# Antibody Fv variants against a Litoreibacter class V aminotransferase

The target was a class V aminotransferase from Litoreibacter, possibly one domain of it: MITPTKMTADISICAQPSARDVGLIHTLGFKSILCNRPDGEAIDQSLYEEMRQAAAYSGLKAAYLPIGQDGPTEADVEKLAELVRTLPRPILAYCETGDRCERLINAMMASEV

Starting Fv, with heavy (HC) and light (LC) chains each numbered sequentially: VH: QVQLQESGPGLVKPSETLSLTCTVSGFSVSNTHNHWVRQAPGKGLEWLGVIYGNGVTGYNTPFTSRLTISVDTSKNQFSLKLSSVTAADTAVYYCARQFFYGLDHWGQGTLVTVSS VL: EIVLTQSPDFQSVTPKEKVTITCRASQSVDDHLHWYQQKPDQSPKLLIKHATGLQSGIPSRFSGSGSGTDFTLTINSLEAEDAATYYCQQTYHKTATFGQGTKLEIK

Folding the sequences together gives this model.
Amino acid sequence: MITPTKMTADISICAQPSARDVGLIHTLGFKSILCNRPDGEAIDQSLYEEMRQAAAYSGLKAAYLPIGQDGPTEADVEKLAELVRTLPRPILAYCETGDRCERLINAMMASEV
Amino acid sequence: QVQLQESGPGLVKPSETLSLTCTVSGFSVSNTHNHWVRQAPGKGLEWLGVIYGNGVTGYNTPFTSRLTISVDTSKNQFSLKLSSVTAADTAVYYCARQFFYGLDHWGQGTLVTVSS
Amino acid sequence: EIVLTQSPDFQSVTPKEKVTITCRASQSVDDHLHWYQQKPDQSPKLLIKHATGLQSGIPSRFSGSGSGTDFTLTINSLEAEDAATYYCQQTYHKTATFGQGTKLEIK
């Protein structure tokens, strides 16, 4: 079950989906996924490459911007801003629970004037 | 057609390094989570660690100072090195594949004996 | 560290009976709990994945239930070939652990 929470007109967040969920992500209308979860945080975690392959099969773009437990950094916020400009919208971002995604997106919004 | 096979020396001297290689066929190590598990004679299964196709690892806590797991995607292999072995490290060593959930394919296992 | 405790350690069973084996986790593993069968001198074989999912090729007399900390493997009508040692495994976080095993013998 994927339960997106909308953050902006273009970005929603969720907890870690599996590679099997990517078809549903496409059906929900997203054009891109953004992986904010570093590979290897959990044994059963779908890795970024697994998610990217599933996304390609379903016609979605995928990007990798891992955010550690101590992040986000200023560099991460700059990278997010670039990805929002270049990825097909709407974008579904995920990490373990969505909380790091939320912090990252809030930091980007706070840096805008 | 999915197969895993452990290989390496069956006898290792105390204080030396145990080294094993798992050769896989029917799938790519880069698309799976690749595990090492051991079983001392007459004992239960003990998880040692995992390596992902991109080289990230996770090790069982007692082994973090002695265990190195590596992957060679061009050869479709992953390997284990366990340093400073003692008789307590005598076991059957298994490599195993995780595709989504659970270790769904295992090697036959190879007995490694630590003895002078 | 998540410890898995299986019960019973040993059980002598009669064919056709229903057998249950439990696995208790020291803290929640959600549904990241798997069951394996190991016959003498063989590699383990995955039976149940993700608490309840029957692995392809495994007879339907095997089933799994539970979530969180308490899990059960059930063999609904035991057959002689089911004599083996059974292990649960959790994969909830960065490290995995196995239970200590439950050995089933045929009377």

Every structure and binding outcome here was computed rather than measured.

## 1. LC T91F + LC T95E

LC T91 packed against target I43 and hydrogen-bonded to target D44, while LC T95 only grazed that isoleucine. Predicted affinity fell sharply. No reliable binding pose emerged, perhaps because phenylalanine crowded the site or the acidic target loop repelled glutamate.

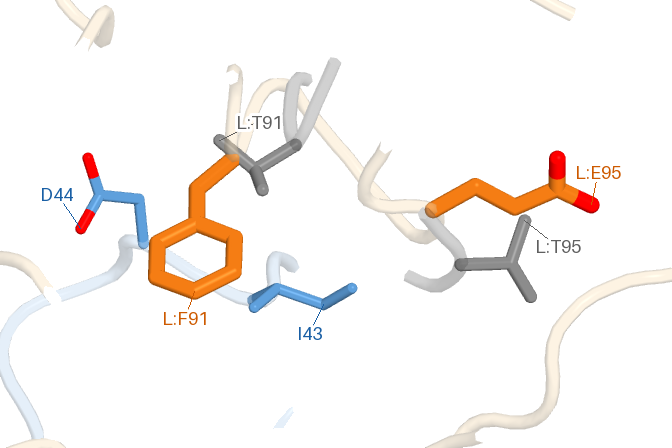
LC T91F + LC T95E near target I43 and D44, with old side chains gray, new ones orange and target residues blue. Throughout, dashed lines are the polar contacts of just the one model drawn; a bond that most other predictions lack is treated as absent in the text.

## 2. LC H93Y + LC K94I

LC H93 shared a backbone-to-backbone hydrogen bond with target I43, and LC K94 brushed target G40 through I43. This mutant was a poorer predicted binder. Tyrosine kept the backbone bond, and isoleucine rested against target E41. Replacing a positive charge with hydrocarbon beside a carboxylate may have hurt, though neither change was tested alone.

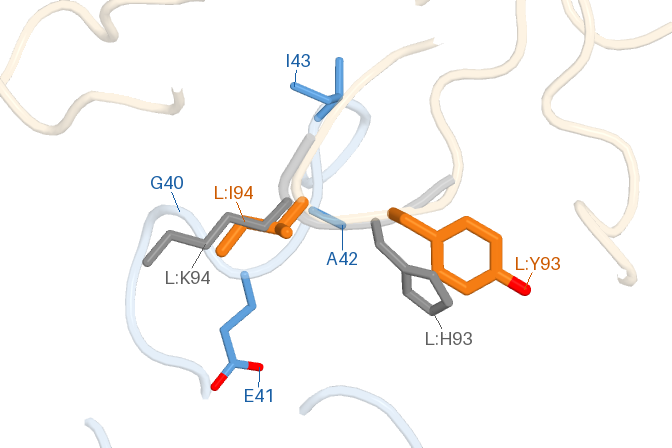
LC H93Y + LC K94I beside target G40 through I43.

## 3. HC F99R + LC T91S

HC F99 had no consistent target contact in this parent sequence, whereas LC T91 engaged target I43 and D44. Predicted affinity hardly moved, and neither change was kept. Arginine found no stable partner, while serine preserved both interactions, presumably because it too is small and carries a hydroxyl.

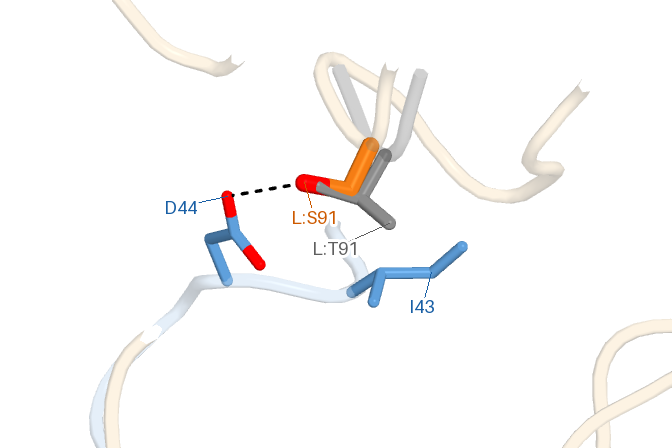
LC T91S with target I43 and D44.

## 4. HC H33W + LC H93G

HC H33 lay against target L47 and hydrogen-bonded to target E50 and the target I43 backbone, which LC H93 also bonded. The predicted effect was strongly negative, leaving the binding mode unresolved. Tryptophan may have been too large, although added flexibility from glycine could not be excluded.

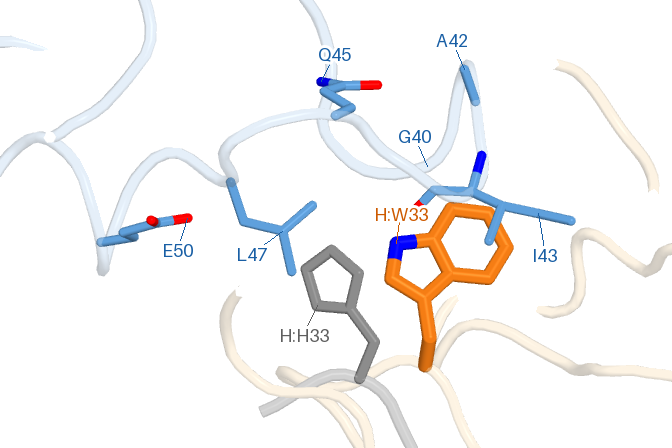
HC H33W among target residues including I43, L47 and E50.

## 5. HC V50F + LC T91K

HC V50 just reached target I43, and LC T91 contacted target I43 and D44. Predicted affinity fell. Both new side chains met target I43, but the bond from LC position 91 to target D44 disappeared and the pose shifted. HC H33 lost its bond to target E50, and HC W47 lost its packing against target I43. Two larger residues probably displaced the loop.

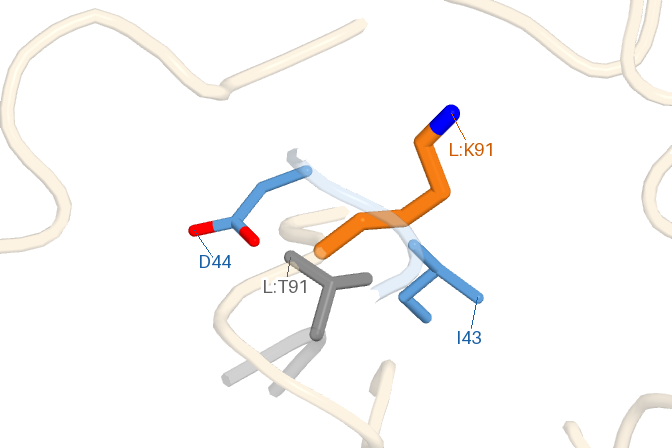
LC T91K alongside target I43 and D44.

## 6. LC H93Y + LC A96F

LC H93 bonded to the backbone of target I43, a residue LC A96 touched lightly. The result was a much poorer predicted binder that could not be placed reliably. Since LC Y93 had kept its bond in mutant 2, crowding by phenylalanine was plausible, though unproven.

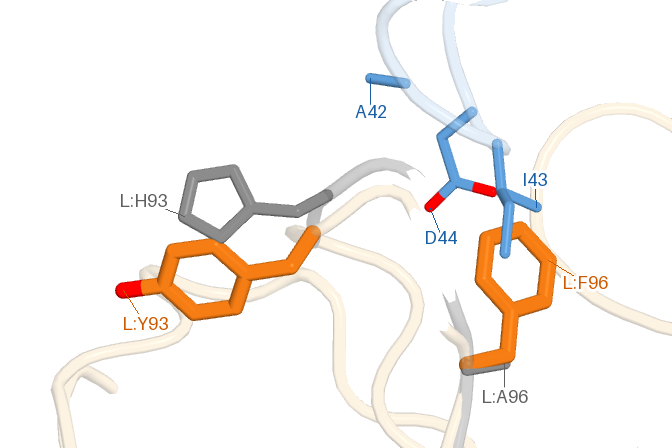
LC H93Y + LC A96F overlaid on the parent pose, near target A42, I43 and D44.

## 7. LC H32Y

LC H32 both hydrogen-bonded to and packed against target D44. Predicted affinity rose sharply, and this mutant became the parent sequence.

Tyrosine kept the packing without the hydrogen bond. Elsewhere, HC N31 gained contact with target E49, HC H33 traded its bond to target I43 for packing, HC N54 switched to the backbone of target D39, and HC Q98 lost its bond to target D44. The larger ring may have seated the whole interface better, but no single contact explained the gain.

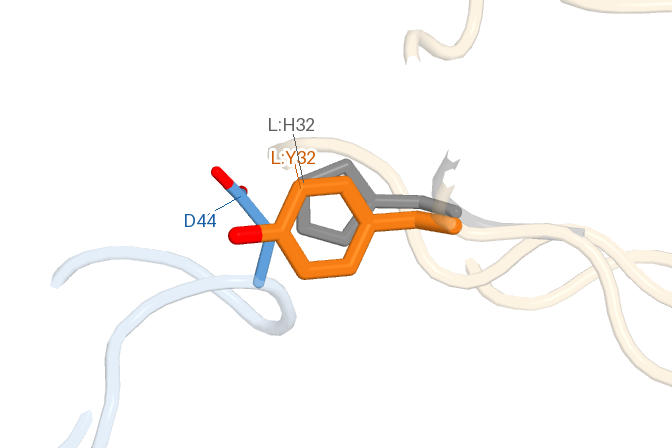
LC H32Y at target D44, with the old binder overlaid on the new pose.

## 8. LC G53E

LC G53 made no lasting contact with the target. The predicted effect was roughly neutral, so the parent sequence stayed. Glutamate formed a salt bridge with target R20, but such pairs may barely repay the cost of stripping water from their charges.

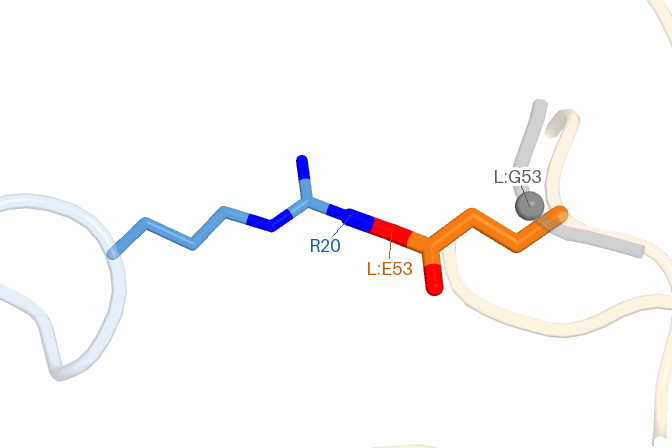
LC G53E and target R20.

## 9. HC F99S

In the current parent sequence, HC F99 lay across the target helix at E49, E50 and Q53. Predicted affinity dropped steeply, and no dependable pose remained. Serine probably could not replace the ring's broad contact with these long side chains. Mutant 3 had tolerated losing the ring, but in a background where it was not engaged.

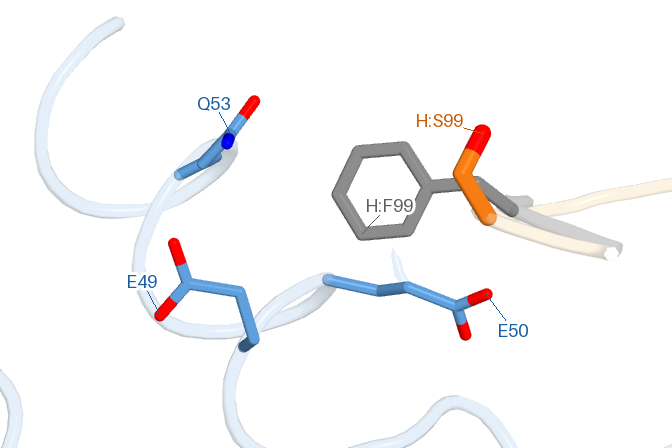
HC F99S overlaid on the parent pose, facing target E49, E50 and Q53.

## 10. HC T32Y

HC T32 made only glancing contact with target L47. This was a far poorer predicted binder, with an uncertain placement. So slight a contact did not explain the loss; tyrosine may have clashed or reshaped CDR-H1.

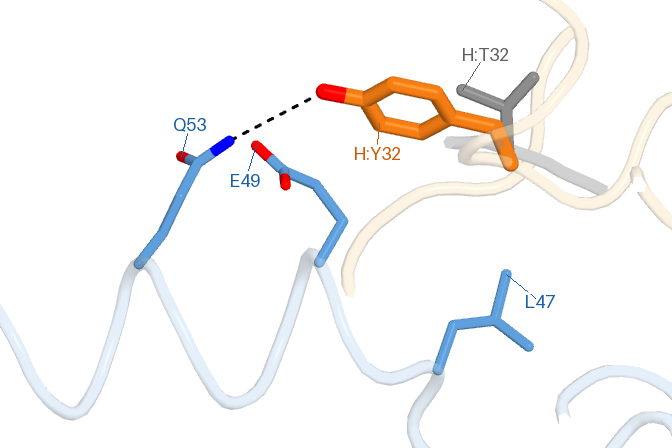
HC T32Y near target L47, E49 and Q53.

## 11. HC Y52R + LC T91S

HC Y52 covered target G40 and L47, while LC T91 touched target I43 and now bonded backbone to backbone with target D44. The predicted effect was strongly negative, with no convincing complex. LC T91S had been tolerated in the earlier parent sequence, so lost aromatic packing seemed the likelier cause, though it was not isolated.

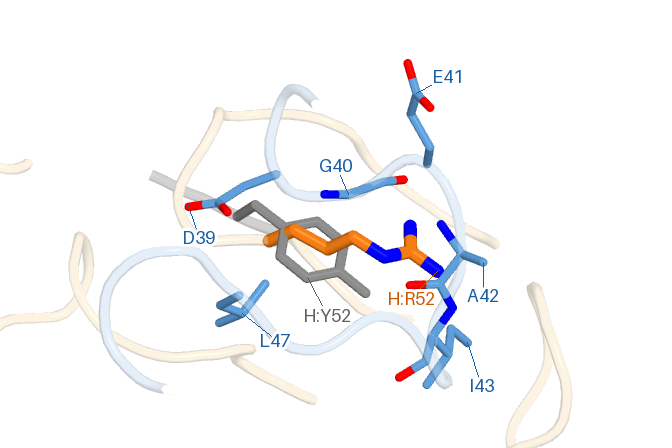
HC Y52R overlaid on the parent pose, with target D39 through I43 and L47.

## 12. LC H50Q + LC T91Y

LC H50 leaned on and hydrogen-bonded to target R20, and LC T91 held target I43 and D44. Predicted affinity fell heavily, and the pose became unreliable. As in mutant 1, an aromatic at LC position 91 may not have fitted, but disturbing the arginine contact could also have mattered.

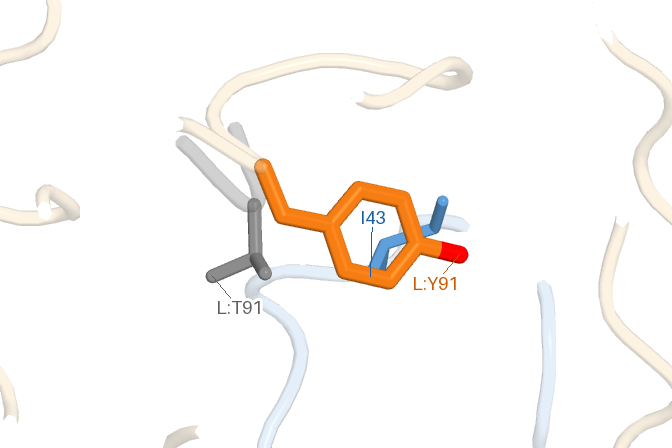
LC T91Y overlaid on the parent pose beside target I43.

## 13. HC F99Q

The HC F99 ring rested on target E49, E50 and Q53. Glutamine gave a much poorer predicted binder with no well-defined pose. Together with serine, this suggested that the helix needed a broad packing surface that neither polar side chain supplied.

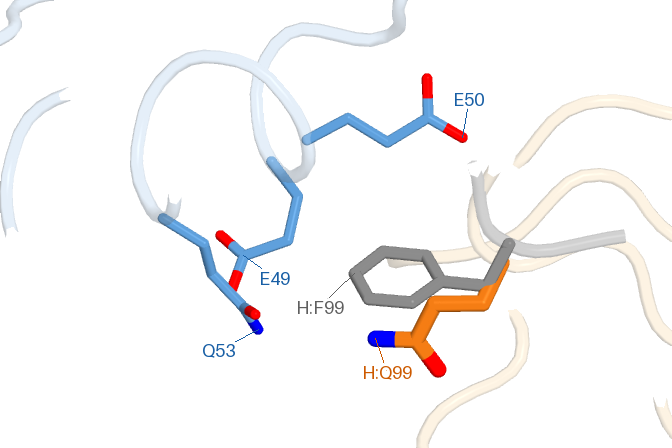
HC F99Q overlaid on the parent pose, with target E49, E50 and Q53.

## 14. HC N31R

HC N31 sat against target E49. The predicted effect was strongly negative, and no trustworthy pose resulted. Arginine might seem suited to a glutamate, but its length, or repulsion from nearby target R52, may have outweighed that attraction.

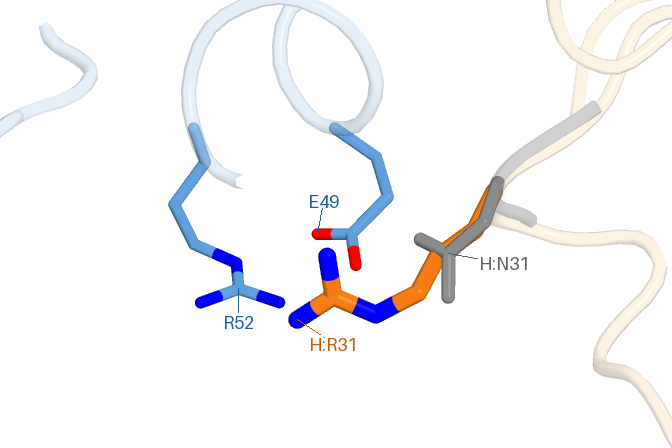
HC N31R overlaid on the parent pose near target E49 and R52.

## 15. HC H33G + LC G53E

HC H33 packed against target I43 and L47, while LC G53 had no regular partner. Predicted affinity rose, and both changes entered the parent sequence.

Glycine only skimmed target L47, and glutamate made no persistent contact this time. LC G53E alone had been neutral in mutant 8, which pointed to HC H33G. Removing the ring perhaps relieved crowding, consistent with the poor showing of the tryptophan-bearing mutant 4.

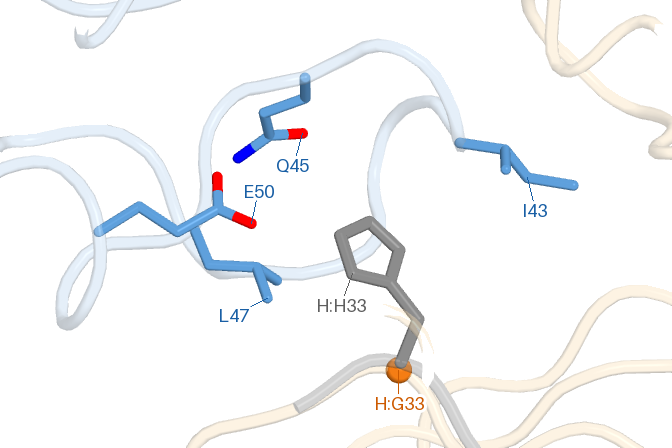
HC H33G with target I43, Q45, L47 and E50.

## 16. HC G58H + HC Y101G

HC G58 lacked any stable target contact, and HC Y101 brushed target S18, R20 and E50. This mutant was a better predicted binder and became the parent sequence.

Histidine hydrogen-bonded to the target G40 backbone and packed against target I43, while glycine grazed target E50. HC F100 also reached target Q53, and LC D31 formed a salt bridge with target R20. Filling a gap beside the loop and freeing room in CDR-H3 could each have helped.

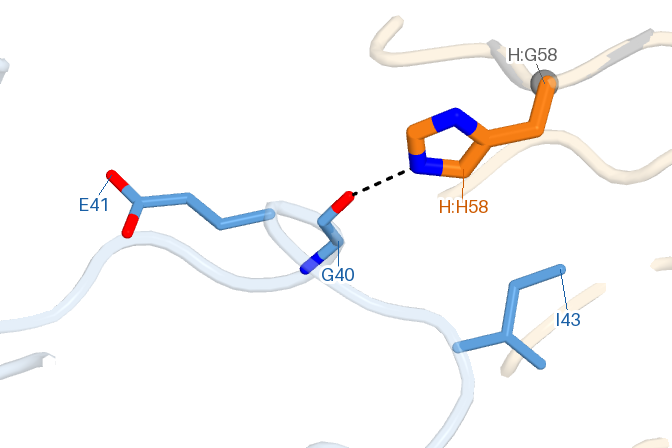
HC G58H beside target G40, E41 and I43.

## 17. LC Q55E + LC H93G

LC Q55 had no sustained target contact, and LC H93 made its backbone bond with target I43. Predicted affinity was essentially unchanged, so neither change was carried forward. Glutamate remained unengaged, while glycine kept the bond and added another from its backbone to target D44. LC position 93 apparently worked mainly through its main chain.

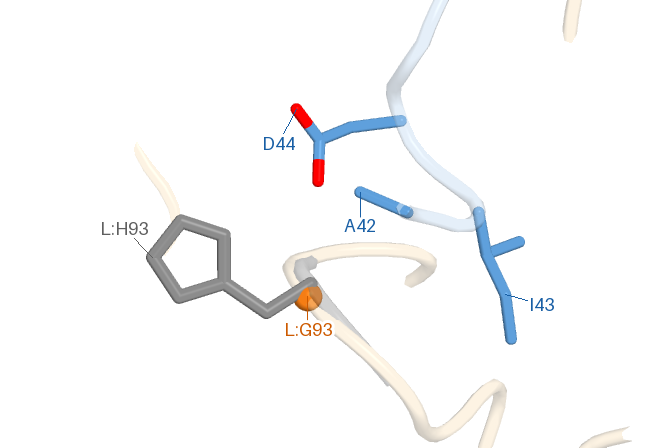
LC H93G near target A42, I43 and D44.

## The final design and what the predictions favor

Mutant 16 was the best overall, carrying HC H33G + HC G58H + HC Y101G + LC H32Y + LC G53E. It was a far better predicted binder than the start, with a confidently modelled interface.

Final sequence: VH: QVQLQESGPGLVKPSETLSLTCTVSGFSVSNTGNHWVRQAPGKGLEWLGVIYGNGVTHYNTPFTSRLTISVDTSKNQFSLKLSSVTAADTAVYYCARQFFGGLDHWGQGTLVTVSS VL: EIVLTQSPDFQSVTPKEKVTITCRASQSVDDYLHWYQQKPDQSPKLLIKHATELQSGIPSRFSGSGSGTDFTLTINSLEAEDAATYYCQQTYHKTATFGQGTKLEIK

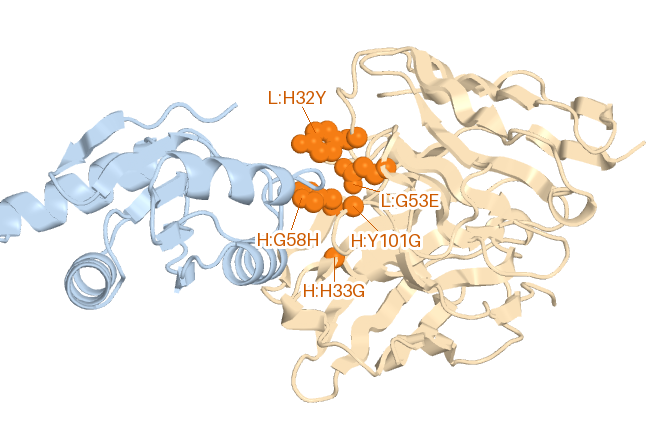
The final complex, with the target pale blue, the binder pale orange and side chains that differ from the start as orange spheres.

The predictions favored enclosing the target loop from D39 to D44. Target I43 was surrounded by HC W47, HC V50, HC H58 and LC T91, and its backbone was bonded by HC Q98 and LC H93. Tyrosine at LC position 32, against target D44, gave the largest predicted gain, and aromatic HC Y52 covered target G40 and L47.

On the target helix bearing E49, E50 and Q53, the preferred design used rings at HC F99 and HC F100, with compact HC N31 alongside. LC D31 and LC H50 met target R20, although a salt bridge to it from LC E53 brought no clear benefit.

The predictions also favored leaving room, with threonine or serine at LC position 91, glycine at HC position 33, and possibly glycine at HC position 101. They argued against polar replacements for an engaged HC F99 and against bulky residues at HC positions 31 and 32. Less certainly, since the changes came in pairs, they disfavored replacing HC Y52 or adding bulk at HC position 33 and LC positions 91 and 96.